Q: The target is a DUF1499 domain-containing protein from a Planctomycetota bacterium: MGCSTSDSEEHPGLKPVRVPIRRESVFEEAKNLASELPGWRVVRADEREFVIVCERAGGMLAPASTVTIRVEGPEGLPSATVHCSSESRGGLFARDRQNVLEFMTPFRRRVC

The starting antibody Fv, numbered sequentially along each chain, is: VH: EVQLVESGGGLVQPGGSLRLSCAASGFTFSSYAMTWVRQAPGKGLEWVSVIKIFGNTHYADSVKGRFTISRHNSKNTLFLQMNSLRAEDTAVYYCARISGDGSFAVWGQGTTVTVSS VL: DIQMTQSPSSLSASVGDRVTITCRASQSIYNYLNWYQQKPGKAPKLLIFAASSLQTGAPSRFSGSGSGTDFTLTISSLQPEDFATYYCQQENNFRLLTFGQGTKLEIK

Folding the sequences together gives this model.
């Protein structure tokens, strides 16, 4: 069971973020934020595909999870969309929704 | 050691202009959204404007079209250009840093703007 | 537009009393609500963020609760230094960062 940002979500922290800025600049800021979050570890930052893969440490009963941040947009234009998704490896108390909110809320505060 | 210091307040006639500055120190200025909040004498807090890390801006309806928020990241300075000033713009103006949790945890001491004939 | 209404506008209470101040949003703001204390002649000071998280350095007698539209700031045992005006602030929009009108708390 996972969680992904979507335009159909009612909660603002679960919607994609659209920024009138080139995807390269938006990607760097997403990487900066992901590197600052407590309990998050950036495993890969792919500057060609504009994807950041993070591991979120598990808790008491919560499983470890993989959080993926994607920055999409046309090359050379000031238009980018940020998505976040989280997948957990089993466990009864998956925190995928919380993981998406923990990235997207402060990101939206910075850029929107 | 984190500090915000406002300046540029003063007395101005209705219809006049004034530019406020907020000098920031002790933190990486370019990494934070910054905001202005005002308080008329004896009144409550009124949010005025915000500027985000990429330079996009938002304004309260009461100041939209008259006030312009801006920032100069290399000089660690936030600005508020106030045009077409009215008596109801009389207030103490605070700048504040927006924390990652969304709160205004760091404030300046304020600068006073008086709009009077 | 999200309207924030604080209640009461003012109140008086005695040292040691439990004081409750409320803030109501005209539509859901989830937990995107902060509380500030302001003393005369001073800049506001953050007390509570994310509806219920106590700011570092704020006294533990302060607590926040609520989500959605109805929020409460509670002072469990009022102290003389708690004389101040208290403001809630919503940030659900992230673009319009509206304050409530304030609640003036007088000790006596």
């Amino acid at each position: 069971m996972g969680c992904s940002t979507s335009d159909s979500e009612e909660h603002p922290g679960l919607k994609p973020v659209r920024v009138p800025i080139r995807r390269e600049s938006v990607f760097e800021e997403a990487k900066n934020l992901a590197s600052e979050l407590p309990g998050w570890r950036v495993v890969r930052a792919d500057e060609r595909e504009f994807v950041i893969v993070c591991e979120r440490a598990g808790g008491m009963l919560a499983p470890a999870s993989t959080v993926t941040i994607r920055v999409e947009g046309p090359e050379g234009l000031p238009s980018a969309t940020v998505h976040c998704s989280s997948e957990s490896r089993g466990g009864l108390f998956a925190r995928d929704r919380q993981n998406v909110l923990e990235f997207m809320t402060p990101f939206r505060r910075r850029v929107c | 050691e984190v500090q915000l210091v406002e300046s540029g307040g003063g007395l101005v006639q209705p219809g006049g202009s004034l530019r406020l500055s907020c000098a920031a120190s002790g933190f990486t200025f370019s990494s934070y959204a910054m905001t202005w909040v005002r308080q008329a004498p004896g009144k409550g807090l009124e949010w005025v404007s915000v500027i985000k890390i990429f330079g996009n801006t938002h304004y309260a309806d009461s100041v939209k079209g008259r006030f312009t928020i801006s920032r100069h990241n290399s000089k660690n300075t936030l600005f508020l250009q106030m045009n077409s000033l009215r008596a109801e713009d009389t207030a103490v103006y605070y700048c504040a840093r927006i924390s990652g949790d969304g709160s205004f945890a760091v404030w300046g001491q304020g600068t006073t703007v008086t709009v009077s004939s | 537009d999200i309207q924030m209404t604080q209640s009461p506008s003012s109140l008086s209470a005695s040292v040691g009393d439990r004081v409750t101040i409320t803030c109501r949003a005209s539509q859901s703001i989830y937990n995107y609500l902060n509380w500030y204390q302001q003393k005369p002649g001073k800049a506001p000071k953050l007390l509570i963020f994310a509806a219920s998280s106590l700011q570092t350095g704020a006294p533990s007698r302060f607590s926040g609760s609520g989500s959605g539209t109805d929020f409460t700031l509670t002072i469990s045992s009022l102290q003389p230094e708690d004389f101040a005006t208290y403001y809630c602030q919503q940030e659900n929009n992230f673009r319009l960062l509206t304050f409530g009108q304030g609640t003036k708390l007088e000790i006596k």

A: Every structure and binding outcome here is computed, not measured.

Q: Take H: and L: as the antibody's heavy and light chains, leaving target residues unprefixed. H:S99 grazes R109, while L:Y32 rests against H11 and hydrogen-bonds to T105. Tell me what H:S99->G with L:Y32->F does to affinity.

A: Predicted affinity is about unchanged, so the starting design remains the template. Glycine still grazes R109. Phenylalanine lacks the hydrogen bond but contacts H11, P12 and T105, suggesting the hydroxyl is dispensable.

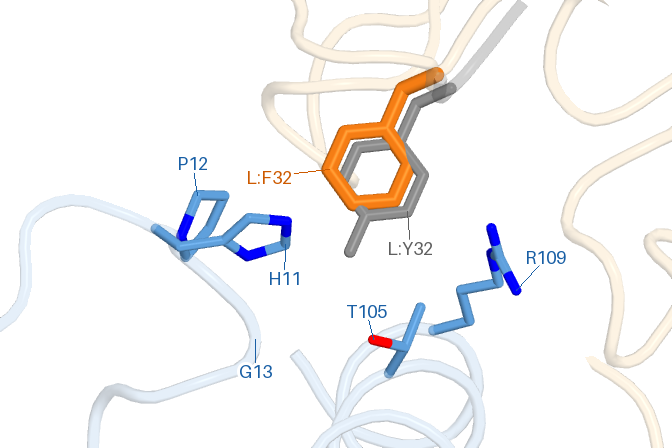
L:Y32->F beside H11, P12 and T105, with the old side chain gray, the new one orange and target residues blue. Each close-up shows one of several predicted models, with close polar atoms joined by dashes; only those that persist from model to model count as bonds in the text.

Q: L:Y30 hydrogen-bonds to the E10 backbone and lies against H11 and P12. Does L:Y30->W reduce affinity?

A: No, predicted affinity seems steady, and the template stays. Tryptophan lies along E10, H11 and P12, its broader ring perhaps offsetting the lost hydrogen bond.

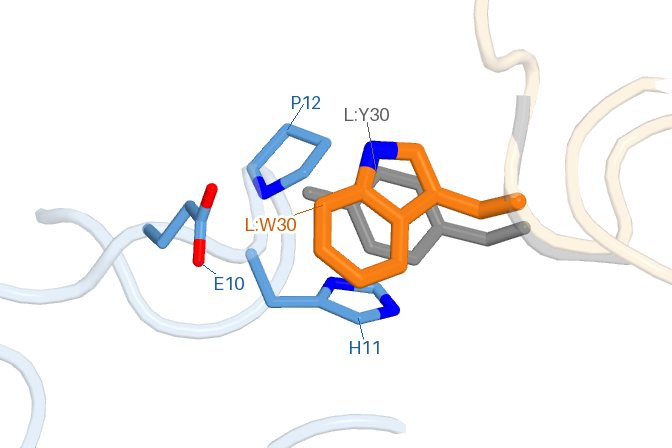
L:Y30->W beside E10, H11 and P12.

Q: H:F54 nestles among V19, I21, S25, V26, E29 and V111. Could H:F54->Y cost the binder some grip?

A: Yes, the modelled grip loosens sharply, and the mutant cannot be placed reliably. This largely hydrophobic pocket may have no room or bonding partner for a hydroxyl.

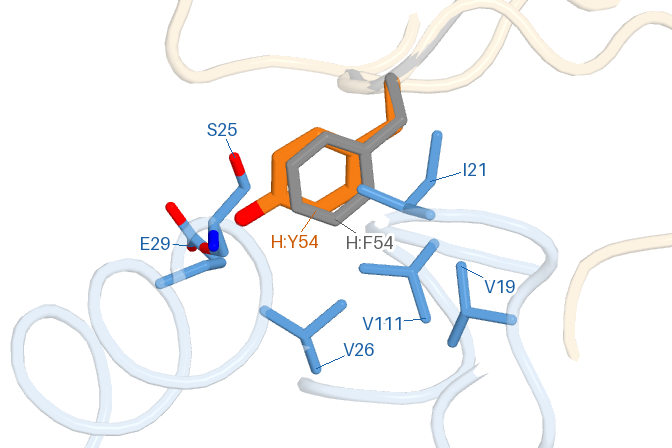
H:F54->Y overlaid on the template's pose, with V19, I21, V26 and V111.

Q: True or false: H:F54->L in that pocket, with L:Y32->F beside H11 and T105, strengthens binding.

A: False; predicted binding gets weaker. Leucine reaches I21, V26 and V111 but misses V19, S25 and E29, while L:F32 sits as it did earlier. An underfilled pocket is the likelier cause, though this pair cannot establish it.

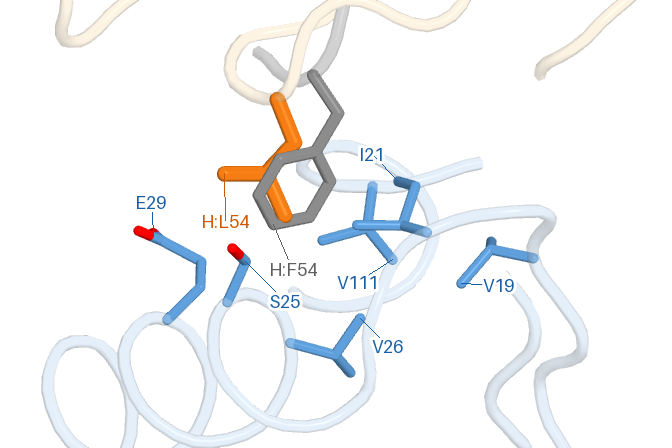
H:F54->L among V19, I21, S25, V26, E29 and V111.

Q: H:G100, in CDR-H3, hydrogen-bonds to R109 through its backbone. How does H:G100->V look for binding?

A: Promising: computed binding improves, and this mutant becomes the template. Valine keeps that bond and reaches L33 and P106, probably covering nonpolar surface that glycine leaves bare. Elsewhere, H:S31 gains hydrogen bonds to E29 and R110, as does H:Y32 to E36, while L:Y30 loses its bond to E10.

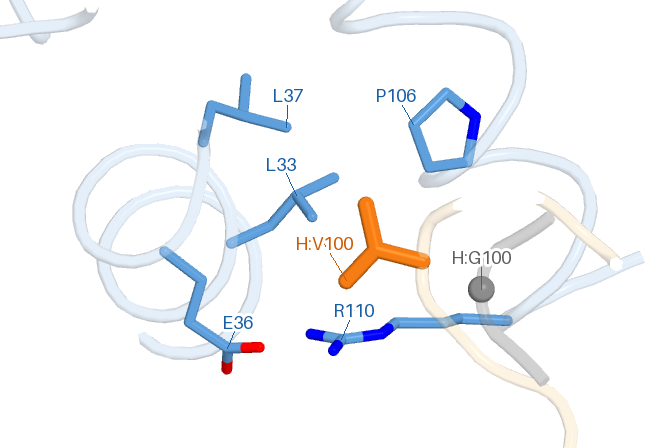
H:G100->V with L33, E36, L37, P106 and R110.

Q: The backbone of H:D101 also bonds to R109. Would H:D101->Y help or hurt the interaction?

A: Hurt, the predictions say. Tyrosine only skims P38 and R109, the backbone bond disappears, and H:V100 leaves P106. The bulky ring may shift the loop.

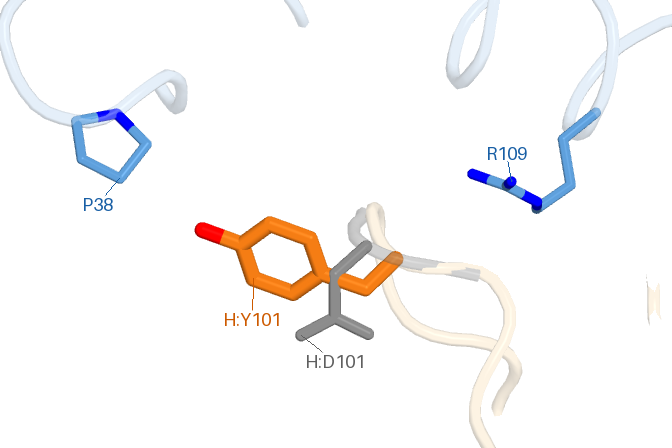
H:D101->Y with P38 and R109.

Q: L:E91 forms a salt bridge with R109, the arginine H:D101 bonds to. Tell me what H:D101->Q with L:E91->Y does to affinity.

A: It greatly lowers predicted affinity, leaving no trustworthy pose. Removing both negative charges near an arginine is a plausible cause, but the mutations cannot be judged separately.

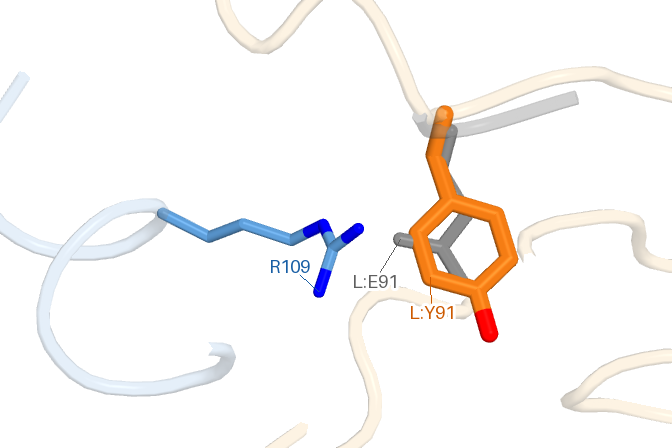
L:E91->Y with R109.

Q: H:I98, in CDR-H3, only brushes R109. Does H:I98->P reduce affinity?

A: No, computed affinity seems steady, so the template keeps isoleucine. Proline settles against R109, and the light chain gains contact with E10 and P12. However, H:V100 trades L33, P106 and its R109 bond for L37, so gains and losses may cancel.

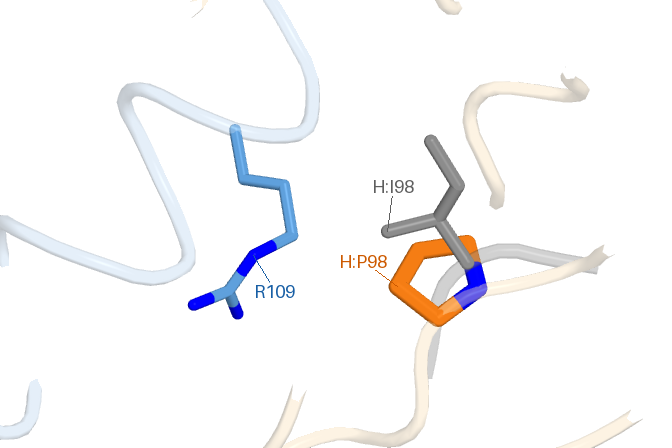
H:I98->P with R109.

Q: H:V100 touches L33 and P106 and bonds to R109, which H:G102 grazes. Could H:V100->E with H:G102->S cost some grip?

A: Yes, the predicted grip loosens greatly. Glutamate keeps P106 and the backbone bond and forms a salt bridge with R110, but loses L33 and sits near the negative E36. Serine makes no lasting contact. Repulsion may outweigh the new bridge, though neither mutation is isolated.

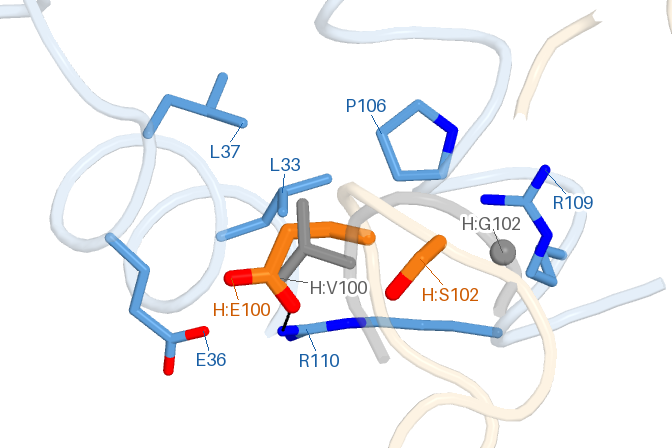
H:V100->E and H:G102->S with L33, E36, P106, R109 and R110.

Q: In this template L:Y30 leans on H11. True or false: L:Y30->K strengthens binding.

A: False; modelled binding gets much weaker. Lysine finds no stable partner, and H:V100 loses P106. Since tryptophan is tolerated, this patch seems to prefer a ring to a flexible, charged chain.

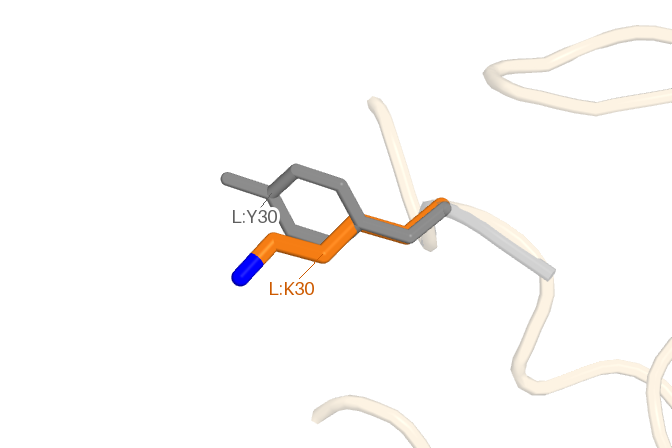
L:Y30->K with the template overlaid on the mutant's pose and no target residue close enough to draw.

Q: H:I53 contacts E29, R110 and V111, bonding backbone to backbone with R110, while H:I98 brushes R109. How does H:I53->F with H:I98->T look?

A: Poor; predicted binding deteriorates severely. With no dependable pose, contacts cannot explain why. Phenylalanine might crowd the backbone pairing, but threonine could contribute too.

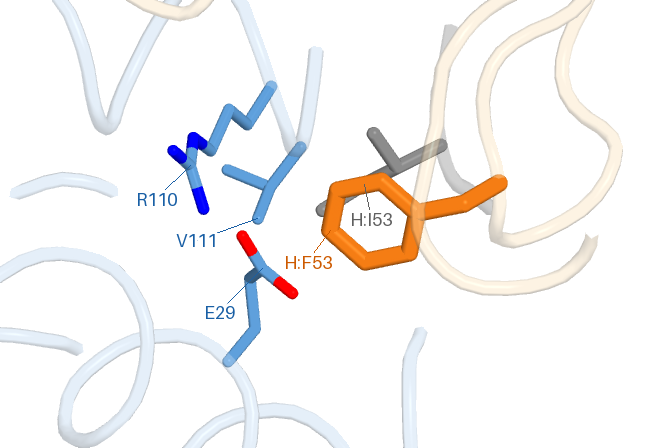
H:I53->F with E29, R110 and V111.

Q: H:F54 still fills the pocket around V19, I21 and V111. Would H:F54->L alone help or hurt?

A: Hurt, by a large predicted margin. Leucine again reaches only I21, V26 and V111, and the hydrogen bonds from H:S31 and H:Y32 vanish. Being hydrophobic is apparently not enough; the ring's size and shape seem to matter.

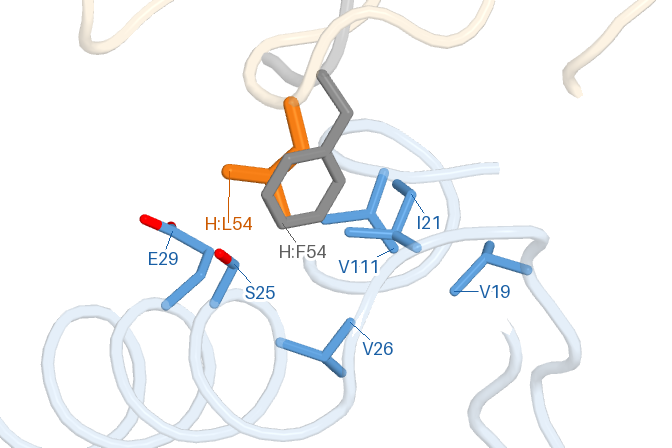
H:F54->L among V19, I21, S25, V26, E29 and V111.

Q: H:I98 and H:G102 each make only glancing contact with R109. Tell me what H:I98->P with H:G102->S does to affinity.

A: It raises predicted affinity, and both join H:V100 in the template. Proline presses against R109 while serine's backbone hydrogen-bonds to it. H:V100 moves from L33 and P106 to E36 and L37, and H:Y32 loses its E36 bond. Proline alone is neutral, so serine makes the difference in this setting, perhaps by helping shape the loop around R109.

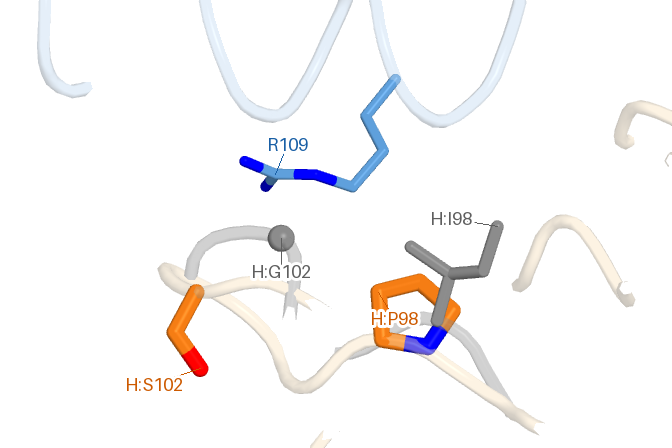
H:I98->P and H:G102->S with R109.

Q: H:K52, in CDR-H2, bonds to the R109 backbone and runs along R110, V111 and C112. Does H:K52->S reduce affinity?

A: Yes, predicted affinity falls steeply. Serine touches only V111, and H:F54 loses V19 and E29. New backbone bonds from H:S99 and H:V100 to R109 do not compensate. Serine probably lacks the reach and charge to hold the end of the target chain.

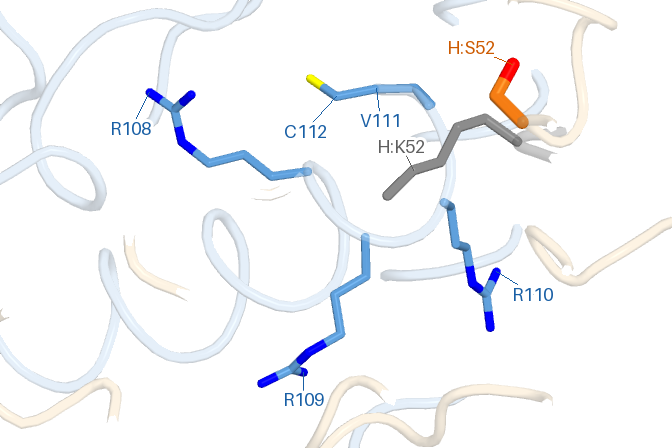
H:K52->S with R109, R110, V111 and C112.

Q: H:F54 occupies its pocket, and L:Y30 again meets E10, H11 and P12. Could H:F54->Q with L:Y30->V cost some grip?

A: Yes, the computed grip loosens drastically, and no convincing pose emerges. Polar glutamine probably suits the pocket poorly, and valine offers less surface than tyrosine, but their shares are unknown.

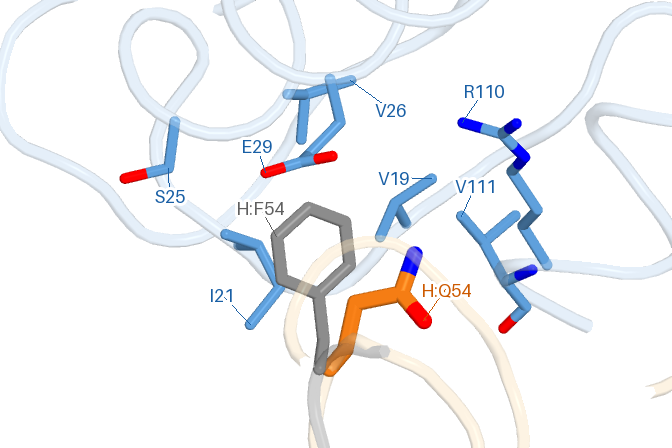
H:F54->Q overlaid on the template's pose, with V19, I21, V26 and V111.

Q: H:S103, in CDR-H3, just reaches R109. True or false: H:S103->R strengthens binding.

A: False; expected binding gets far weaker. The new arginine holds no target residue, and H:P98 loses R109, although H:S102 now rests against it and H:Y32 regains E36. A large positive side chain near R109 may repel it or distort the loop.

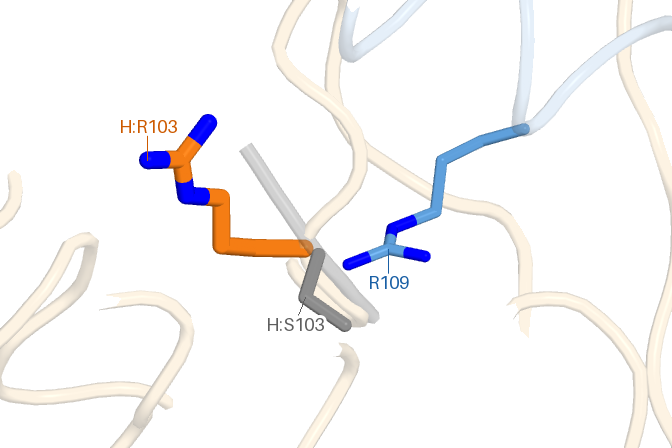
H:S103->R with R109.

Q: Back to H:K52, which spans R109 to C112: how does H:K52->Y look for binding?

A: Poor; modelled binding deteriorates greatly, and the pose is uncertain. With both small serine and bulky tyrosine disfavored, lysine's slender length and charged tip seem important.

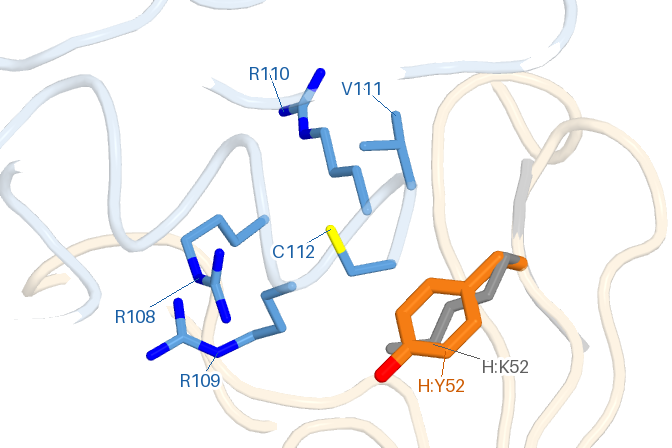
H:K52->Y overlaid on the template's pose, with R108 through C112.

Q: Which design comes out best overall?

A: The one carrying H:I98->P, H:G100->V and H:G102->S, predicted to bind far better than the start, with a confidently modelled interface: VH: EVQLVESGGGLVQPGGSLRLSCAASGFTFSSYAMTWVRQAPGKGLEWVSVIKIFGNTHYADSVKGRFTISRHNSKNTLFLQMNSLRAEDTAVYYCARPSVDSSFAVWGQGTTVTVSS VL: DIQMTQSPSSLSASVGDRVTITCRASQSIYNYLNWYQQKPGKAPKLLIFAASSLQTGAPSRFSGSGSGTDFTLTISSLQPEDFATYYCQQENNFRLLTFGQGTKLEIK

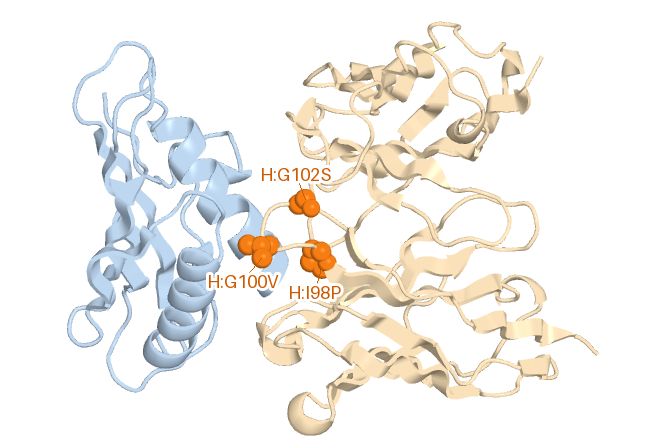
The final complex, with the target pale blue, the binder pale orange and side chains that differ from the start as orange spheres.

Q: What does this target want from a binder?

A: In CDR-H2, the predictions favor phenylalanine at H:54 for the hydrophobic pocket and lysine at H:52 along R109 to C112. H:I53, H:N56 and H:H58 add hydrogen bonds to that stretch of backbone.

Around R109, they favor a close-fitting CDR-H3 with H:P98 and H:S102 together, alongside the acidic L:E91 and aromatic L:F94. They also favor a compact hydrophobic residue at H:100, near L37, and rings at L:30 and L:32 against H11, where some variation is tolerated.

They disfavor smaller or more polar residues at H:54, replacing H:K52, tyrosine at H:101, and positive charge at H:103 or L:30. Paired mutations also caution, less conclusively, against acid at H:100, extra bulk at H:53 and removing the negative charges near R109.